User: The target is a TusA family sulfurtransferase from Archaea: MSPLLIKTISLNGLKSGSILEVSEDPLMLTLNLLGYHCPVPVYETRKALVGMEKGTTLEVIADDAETKHDIPLLLDRIEARLISIVEDAGEIRFIIEKQ

The starting design is a 94-residue minibinder: QNPVVIIPLEELIEAMELQAEILEERFGGMAVIVMEPYEEDGREYVNIYLIQIKENGDVGPYAYRWRHDLETNEVRPFYISQESAREAYDRALQ

Backbone model:
Amino acid sequence: MSPLLIKTISLNGLKSGSILEVSEDPLMLTLNLLGYHCPVPVYETRKALVGMEKGTTLEVIADDAETKHDIPLLLDRIEARLISIVEDAGEIRFIIEKQ
Amino acid sequence: QNPVVIIPLEELIEAMELQAEILEERFGGMAVIVMEPYEEDGREYVNIYLIQIKENGDVGPYAYRWRHDLETNEVRPFYISQESAREAYDRALQ
């Protein structure tokens, strides 16, 4: 096992907020990650997918170029399927199906 | 401008662990999480680094620092140089 220097500190304070948006399509949720960088995109994408019903769709919108590599690898580790990646004008749109 | 993230420390650590696993899969070597207590003006923070360590032991190009405010759970990301990442890694090994 690789050495990792991780220390746990007891938490007091605010719970993290949700950045999920509901689209007009009841089978699709939109996660807006514009401006967010590591480790937020991977973490929030997993968090959204864990809470979703099977067969529903998550749209992730990001502008961190690392997400094009990180998100597909995340999906290999969980019960989700990448449907498409479309990049336009610096925005990257992922369509993901919860399985 | 990077938006402010509000995330409890335990959840941020989970996020960093997940990201570290992905970086190791992408690049080999290992990804190391370093946590340093930091105090300023009576307020407690934690500096959290995610540092890529290549198989040859050198610091790779992926190094991040987040400063977690233990009272508010506000997290501020900060890009760091490879030199700063090496210094943080070396301190953690002492």

How does it sit on the target?

Expert: The binder's first helix lies across the target's helices. Binder A15, M16, L18 and I22 cover a mostly nonpolar patch that includes target P39, V42, Y43, L73 and L74. Binder Q19 hydrogen-bonds to target D70, binder R26 forms salt bridges with target E66 and D70, and binder E21 and E25 pair with target R77. From the binder's sheet, Y64 and W66 meet target C38. All structures and binding effects here are computed, not measured in a laboratory.

User: What does R26->N/V46->Y do?

Expert: This mutant ranks far worse than the start. Binder R26 bridges to target E66 and D70 and lies along H69 and L73, whereas asparagine reaches only L73. The binder's new Y46 touches target I9. Losing a long, positive side chain beside two acids is the likely cost, though the mutations are not separated.

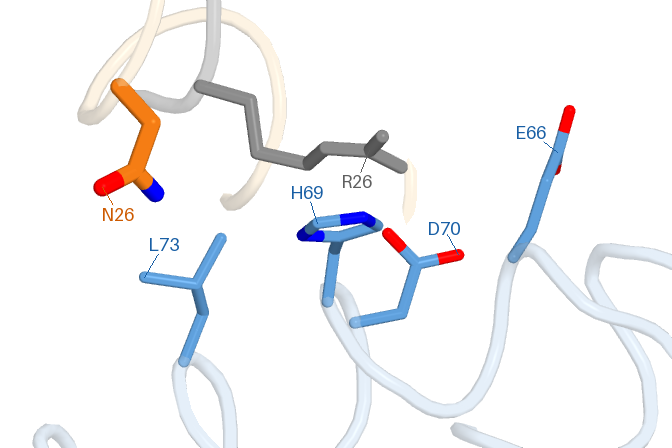
R26->N beside target E66, H69, D70 and L73, with the old side chain gray, the new one orange and target residues blue. Dashes in these pictures mark polar contacts in a single prediction; the discussion ignores those that don't recur across predictions.

User: And L18->M/I22->Y?

Expert: It is a far poorer predicted binder than the start. Binder L18 and I22 normally share target V42 and L74. The mutant cannot be placed reliably, so its contacts are unknown, but tyrosine may be too bulky for the space isoleucine fills.

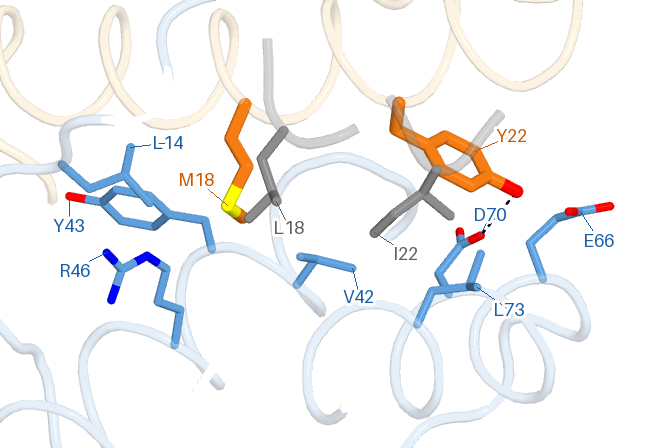
L18->M/I22->Y with nearby target residues, including V42, R46, D70 and L73.

User: How about M35->W/V46->M?

Expert: The pair is predicted to be tolerated, with no real change, so the start stays. Binder position 35 trades contact with target I6 for a glancing touch on L4, and binder position 46 has no lasting partner before or after.

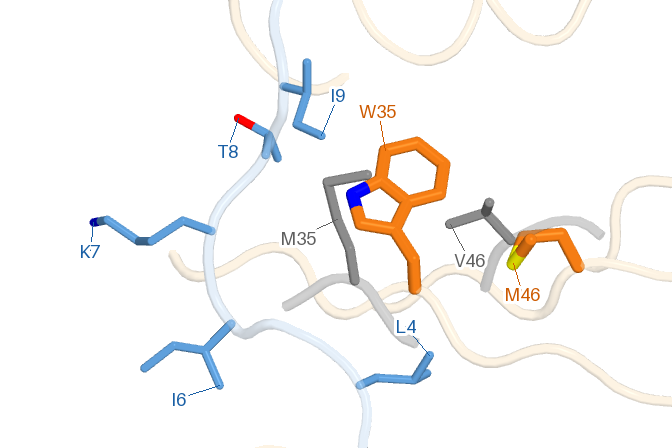
M35->W/V46->M near target L4, I6, K7, T8 and I9.

User: What happens with L18->V/E25->N?

Expert: It ranks worse than the start. In a shifted pose, binder V18 keeps target V42 and R46 but exchanges L74 for R77, while binder N25 loses the salt bridge to target R77. Both side chains are shorter and may lack the reach these sites need.

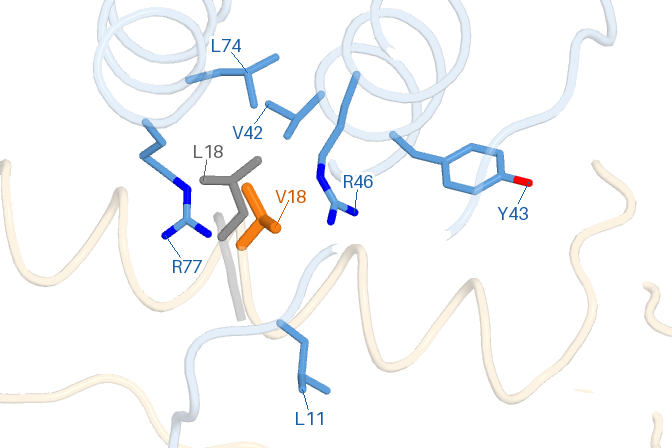
L18->V among target V42, Y43, R46, L74 and R77.

User: And Q19->N/M30->Q?

Expert: This is predicted to be very damaging, and no dependable pose emerges. In the start, binder Q19 rests against target C38 and P39 and hydrogen-bonds to D70, while binder M30 has no stable contact. That points to the shortened amide at position 19 as the likelier cause.

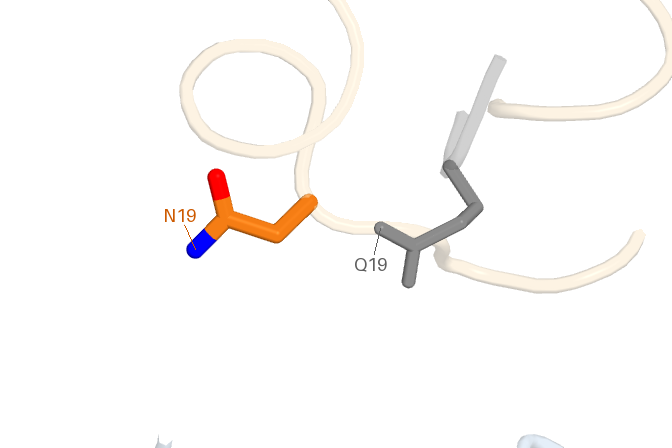
Q19->N, with the old binder overlaid on the new pose and no target residue near enough to draw.

User: What about E11->W/Y62->N?

Expert: It is a poorer predicted binder than the start. Binder E11 hydrogen-bonds to target S16 and Y43, but tryptophan only grazes Y43 and K47 as the pose shifts. Binder N62 also loses the tyrosine's contact with target E66. The large ring apparently makes up for neither loss.

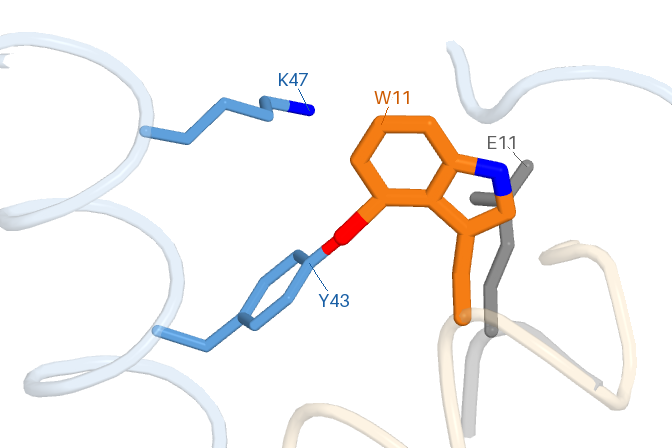
E11->W near target Y43 and K47, with the old binder overlaid on the new pose.

User: How does I7->M/P8->W fare?

Expert: It ranks better and becomes the best design so far, so both mutations carry forward. Binder M7 keeps target Y43, adds I6 and makes a backbone hydrogen bond with L4. Binder position 8 moves from target S16 to M1, S2 and P3. With the pose shifted, binder V5 also bonds to the backbone of target I6. The benefit may come from strand-like pairing with the target's N-terminal segment.

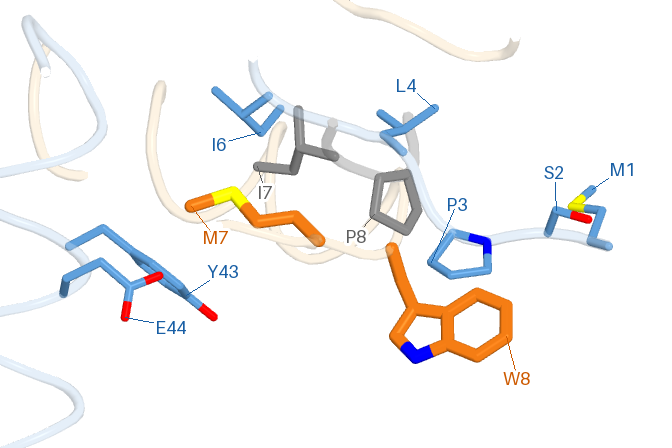
I7->M/P8->W with target M1, S2, P3, L4, I6 and Y43, the old binder overlaid on the new pose.

User: And E25->S/Y64->F?

Expert: It ranks about level with the best design so far and is not kept. Binder S25 replaces the salt bridge to target R77 with a hydrogen bond, and no longer puts a negative charge near target D76, which may compensate. Binder F64 still meets target C38, so that contact seems not to need a hydroxyl.

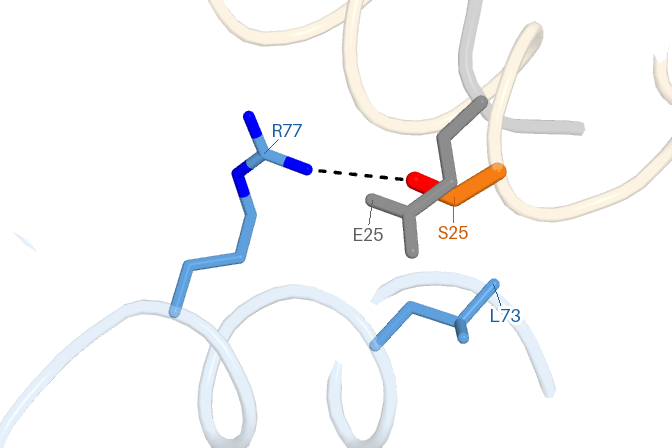
E25->S beside target L73 and R77.

User: What does A15->I/Y62->Q do?

Expert: The mutant ranks far worse. Binder A15 sits against target P39 and Y43; isoleucine adds V42, but the binder adopts a different pose. Binder position 62 only brushes target E66 either way. A branched side chain may keep the helix from seating as it does with alanine.

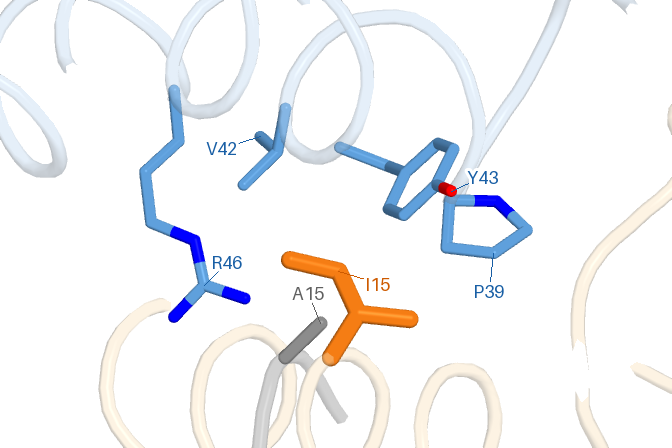
A15->I with target P39, V42, Y43 and R46, the old binder overlaid on the new pose.

User: How about V5->Y/M7->W?

Expert: These mutations are predicted to be damaging. Binder Y5 gains hydrogen bonds to target K15 and E44, and binder W7 lies against target P39, V40 and Y43. However, the backbone bonds to target I6 and L4 disappear, suggesting that the rings displace the strand pairing.

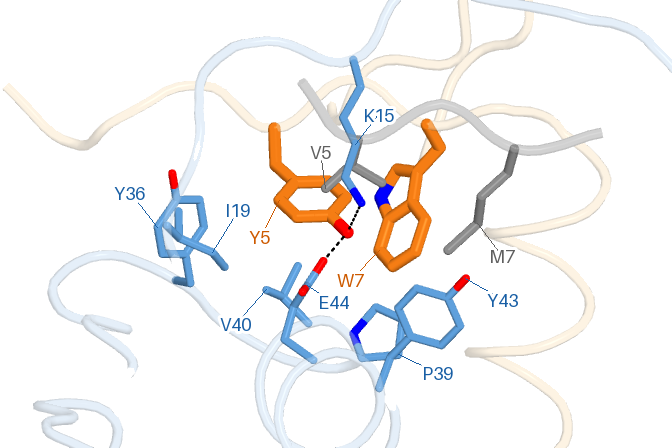
V5->Y/M7->W near target K15, Y36, V40, Y43 and E44, the old binder overlaid on the new pose.

User: And I6->E/W66->Y?

Expert: It ranks worse. Binder I6 touches target P3 and L5, nonpolar partners that glutamate gives up for a faint contact with K15. Binder W66 covers target H37, C38 and P39, whereas tyrosine keeps P39 and hydrogen-bonds to the C38 backbone. Reduced nonpolar contact at either site could be responsible.

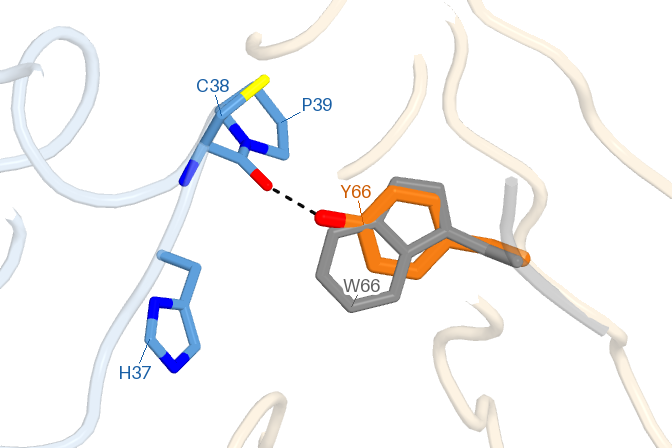
W66->Y beside target H37, C38 and P39, the old binder overlaid on the new pose.

User: What about N2->Y/R26->H?

Expert: This is a much poorer predicted binder. Binder Y2 picks up target H37. Binder H26 keeps target H69 and L73, even hydrogen-bonding to H69, but the salt bridges to E66 and D70 are gone. Like asparagine, histidine is shorter than arginine and mostly neutral, which again suggests that reach and charge matter here.

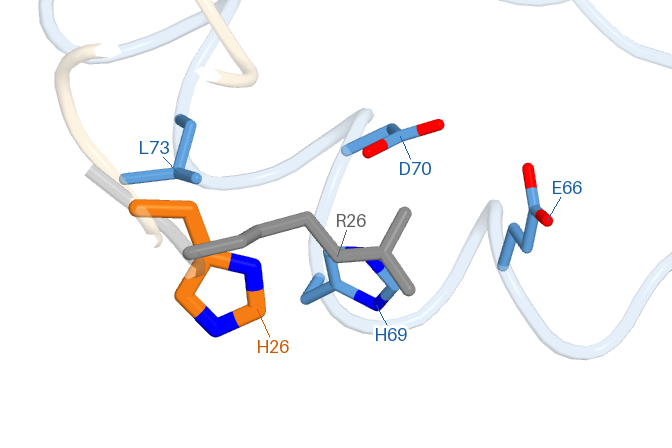
R26->H with target E66, H69, D70 and L73.

User: How does I6->M/I22->Y fare?

Expert: It ranks far worse, with no trustworthy placement. Beforehand, binder I6 meets target P3 and L5, and binder I22 nestles among target D70, L73 and L74. Both mutants containing Y22 lose a reliable pose, making tyrosine the main suspect, though it never appears alone.

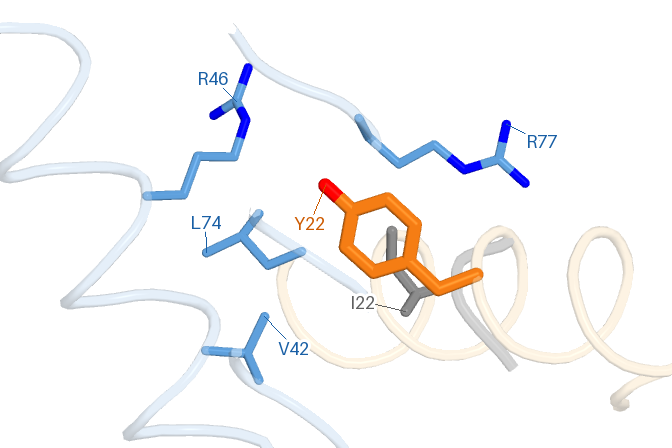
I22->Y near target V42, R46, L74 and R77, the old binder overlaid on the new pose.

User: And E25->F/V75->K?

Expert: The pair is predicted to be highly damaging. Binder F25 retains target L73 but loses the salt bridge to R77. In the best design so far, binder V75 touches target L4 and I6 and makes backbone hydrogen bonds with L5 and K7; lysine holds none of these. Either loss could matter.

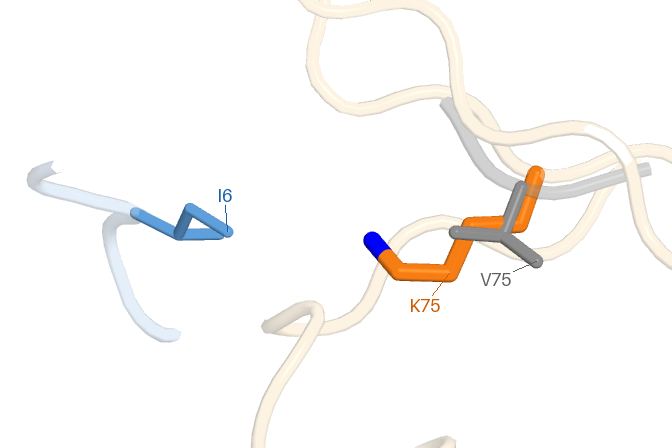
V75->K near target I6, the old binder overlaid on the new pose.

User: What happens with Q19->R/Y62->N?

Expert: It ranks far worse. Binder R19 gains salt bridges to target E66 and D70 but gives up glutamine's contacts with P39 and V42. Binder position 62 still only skims target E66. The pose shifts, and binder V5 loses its backbone bond to target I6. Arginine may be too large here despite its complementary charge.

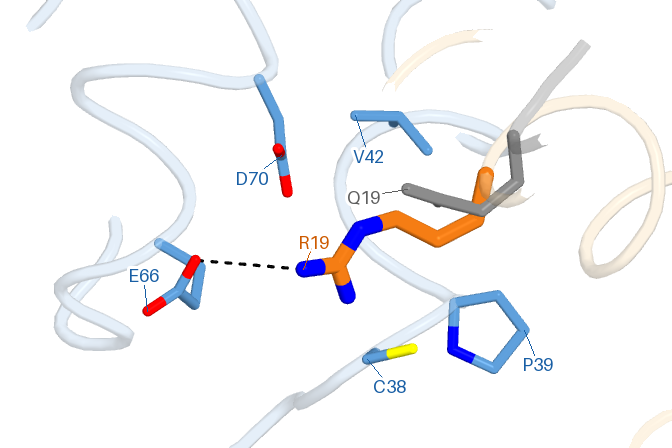
Q19->R among target C38, P39, V42, E66 and D70.

User: How about W8->V/E21->Q?

Expert: It is a poorer predicted binder. Binder W8 spans target M1, S2 and P3, while valine reaches only P3. Binder Q21 still touches target R77, but without a salt bridge. The smaller surface and the missing charge may both contribute.

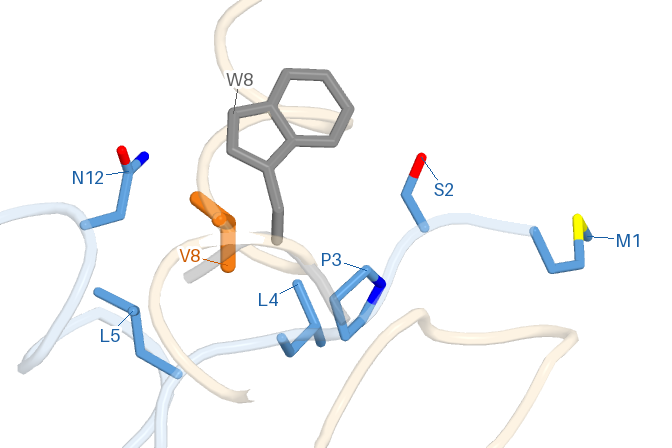
W8->V with target M1 through L5 and N12.

User: And M16->L/S84->R?

Expert: This pair is predicted to be advantageous, and the mutant becomes the best design so far. Binder L16 touches target P39 just as methionine does, and binder position 84 has no persistent contact either way. Elsewhere, binder Y62 gains a hydrogen bond to target E66, while binder V5 loses contacts. These changes do not clearly explain the gain.

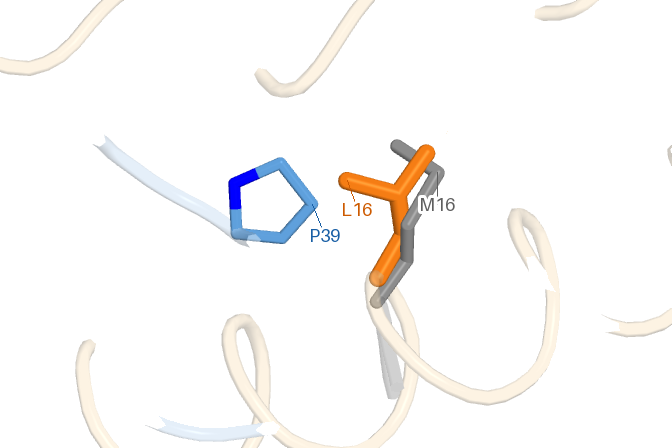
M16->L beside target P39, the old binder overlaid on the new pose.

User: What does W8->Y/E25->Q do?

Expert: It is a better predicted binder than the best design so far, and both mutations are kept. Binder W8 by now only grazes target L4, whereas tyrosine settles against L14 in a shifted pose. Binder Q25 keeps target L73 and turns the salt bridge with R77 into a hydrogen bond. A neutral amide may suit a spot near the target's acidic D76, but either mutation could account for the gain.

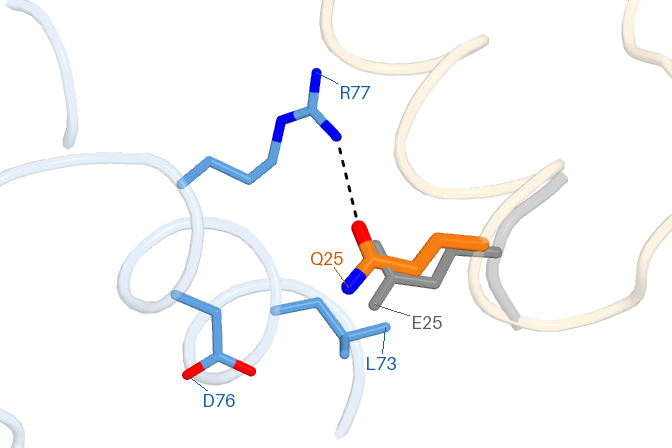
E25->Q beside target L73, D76 and R77.

User: Which design is best overall?

Expert: The one carrying I7->M/P8->Y/M16->L/E25->Q/S84->R, which ranks far better than the start and has a confidently predicted interface: QNPVVIMYLEELIEALELQAEILEQRFGGMAVIVMEPYEEDGREYVNIYLIQIKENGDVGPYAYRWRHDLETNEVRPFYISQERAREAYDRALQ

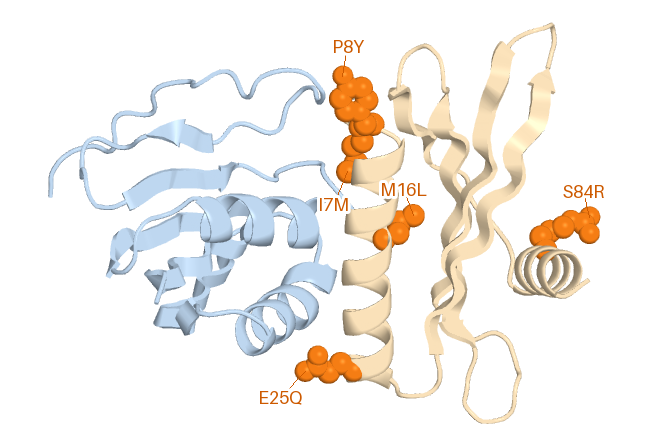
The whole final complex, with the target pale blue, the binder pale orange and side chains that differ from the start as orange spheres.

User: What does this target want from a binder?

Expert: Since the mutations come in pairs, preferences at single positions are inferences. The predictions favor a helix fitted closely to target P39, V42, Y43, L73 and L74, with the binder supplying a small residue at 15, leucine at 18 and isoleucine at 22. Beside these, they favor binder Q19 for target D70, binder R26 for target E66 and D70, and binder E21 for target R77. Binder position 25 seems to need a polar link to target R77, but not a charge.

On the binder's sheet, the favored design keeps aromatic rings at 64 and 66 over target C38, and Y62 against target E66. Binder V5, M7 and Y8 cover target Y36, Y43 and L14, respectively. Backbone pairing with the target's N-terminus is absent from the final interface, so it appears optional.

The predictions argue against bulk at binder positions 15 and 22, a shorter or longer side chain at 19, and a short, neutral one at 26. Even new salt bridges or hydrogen bonds can come with a worse ranking when the existing fit is disturbed.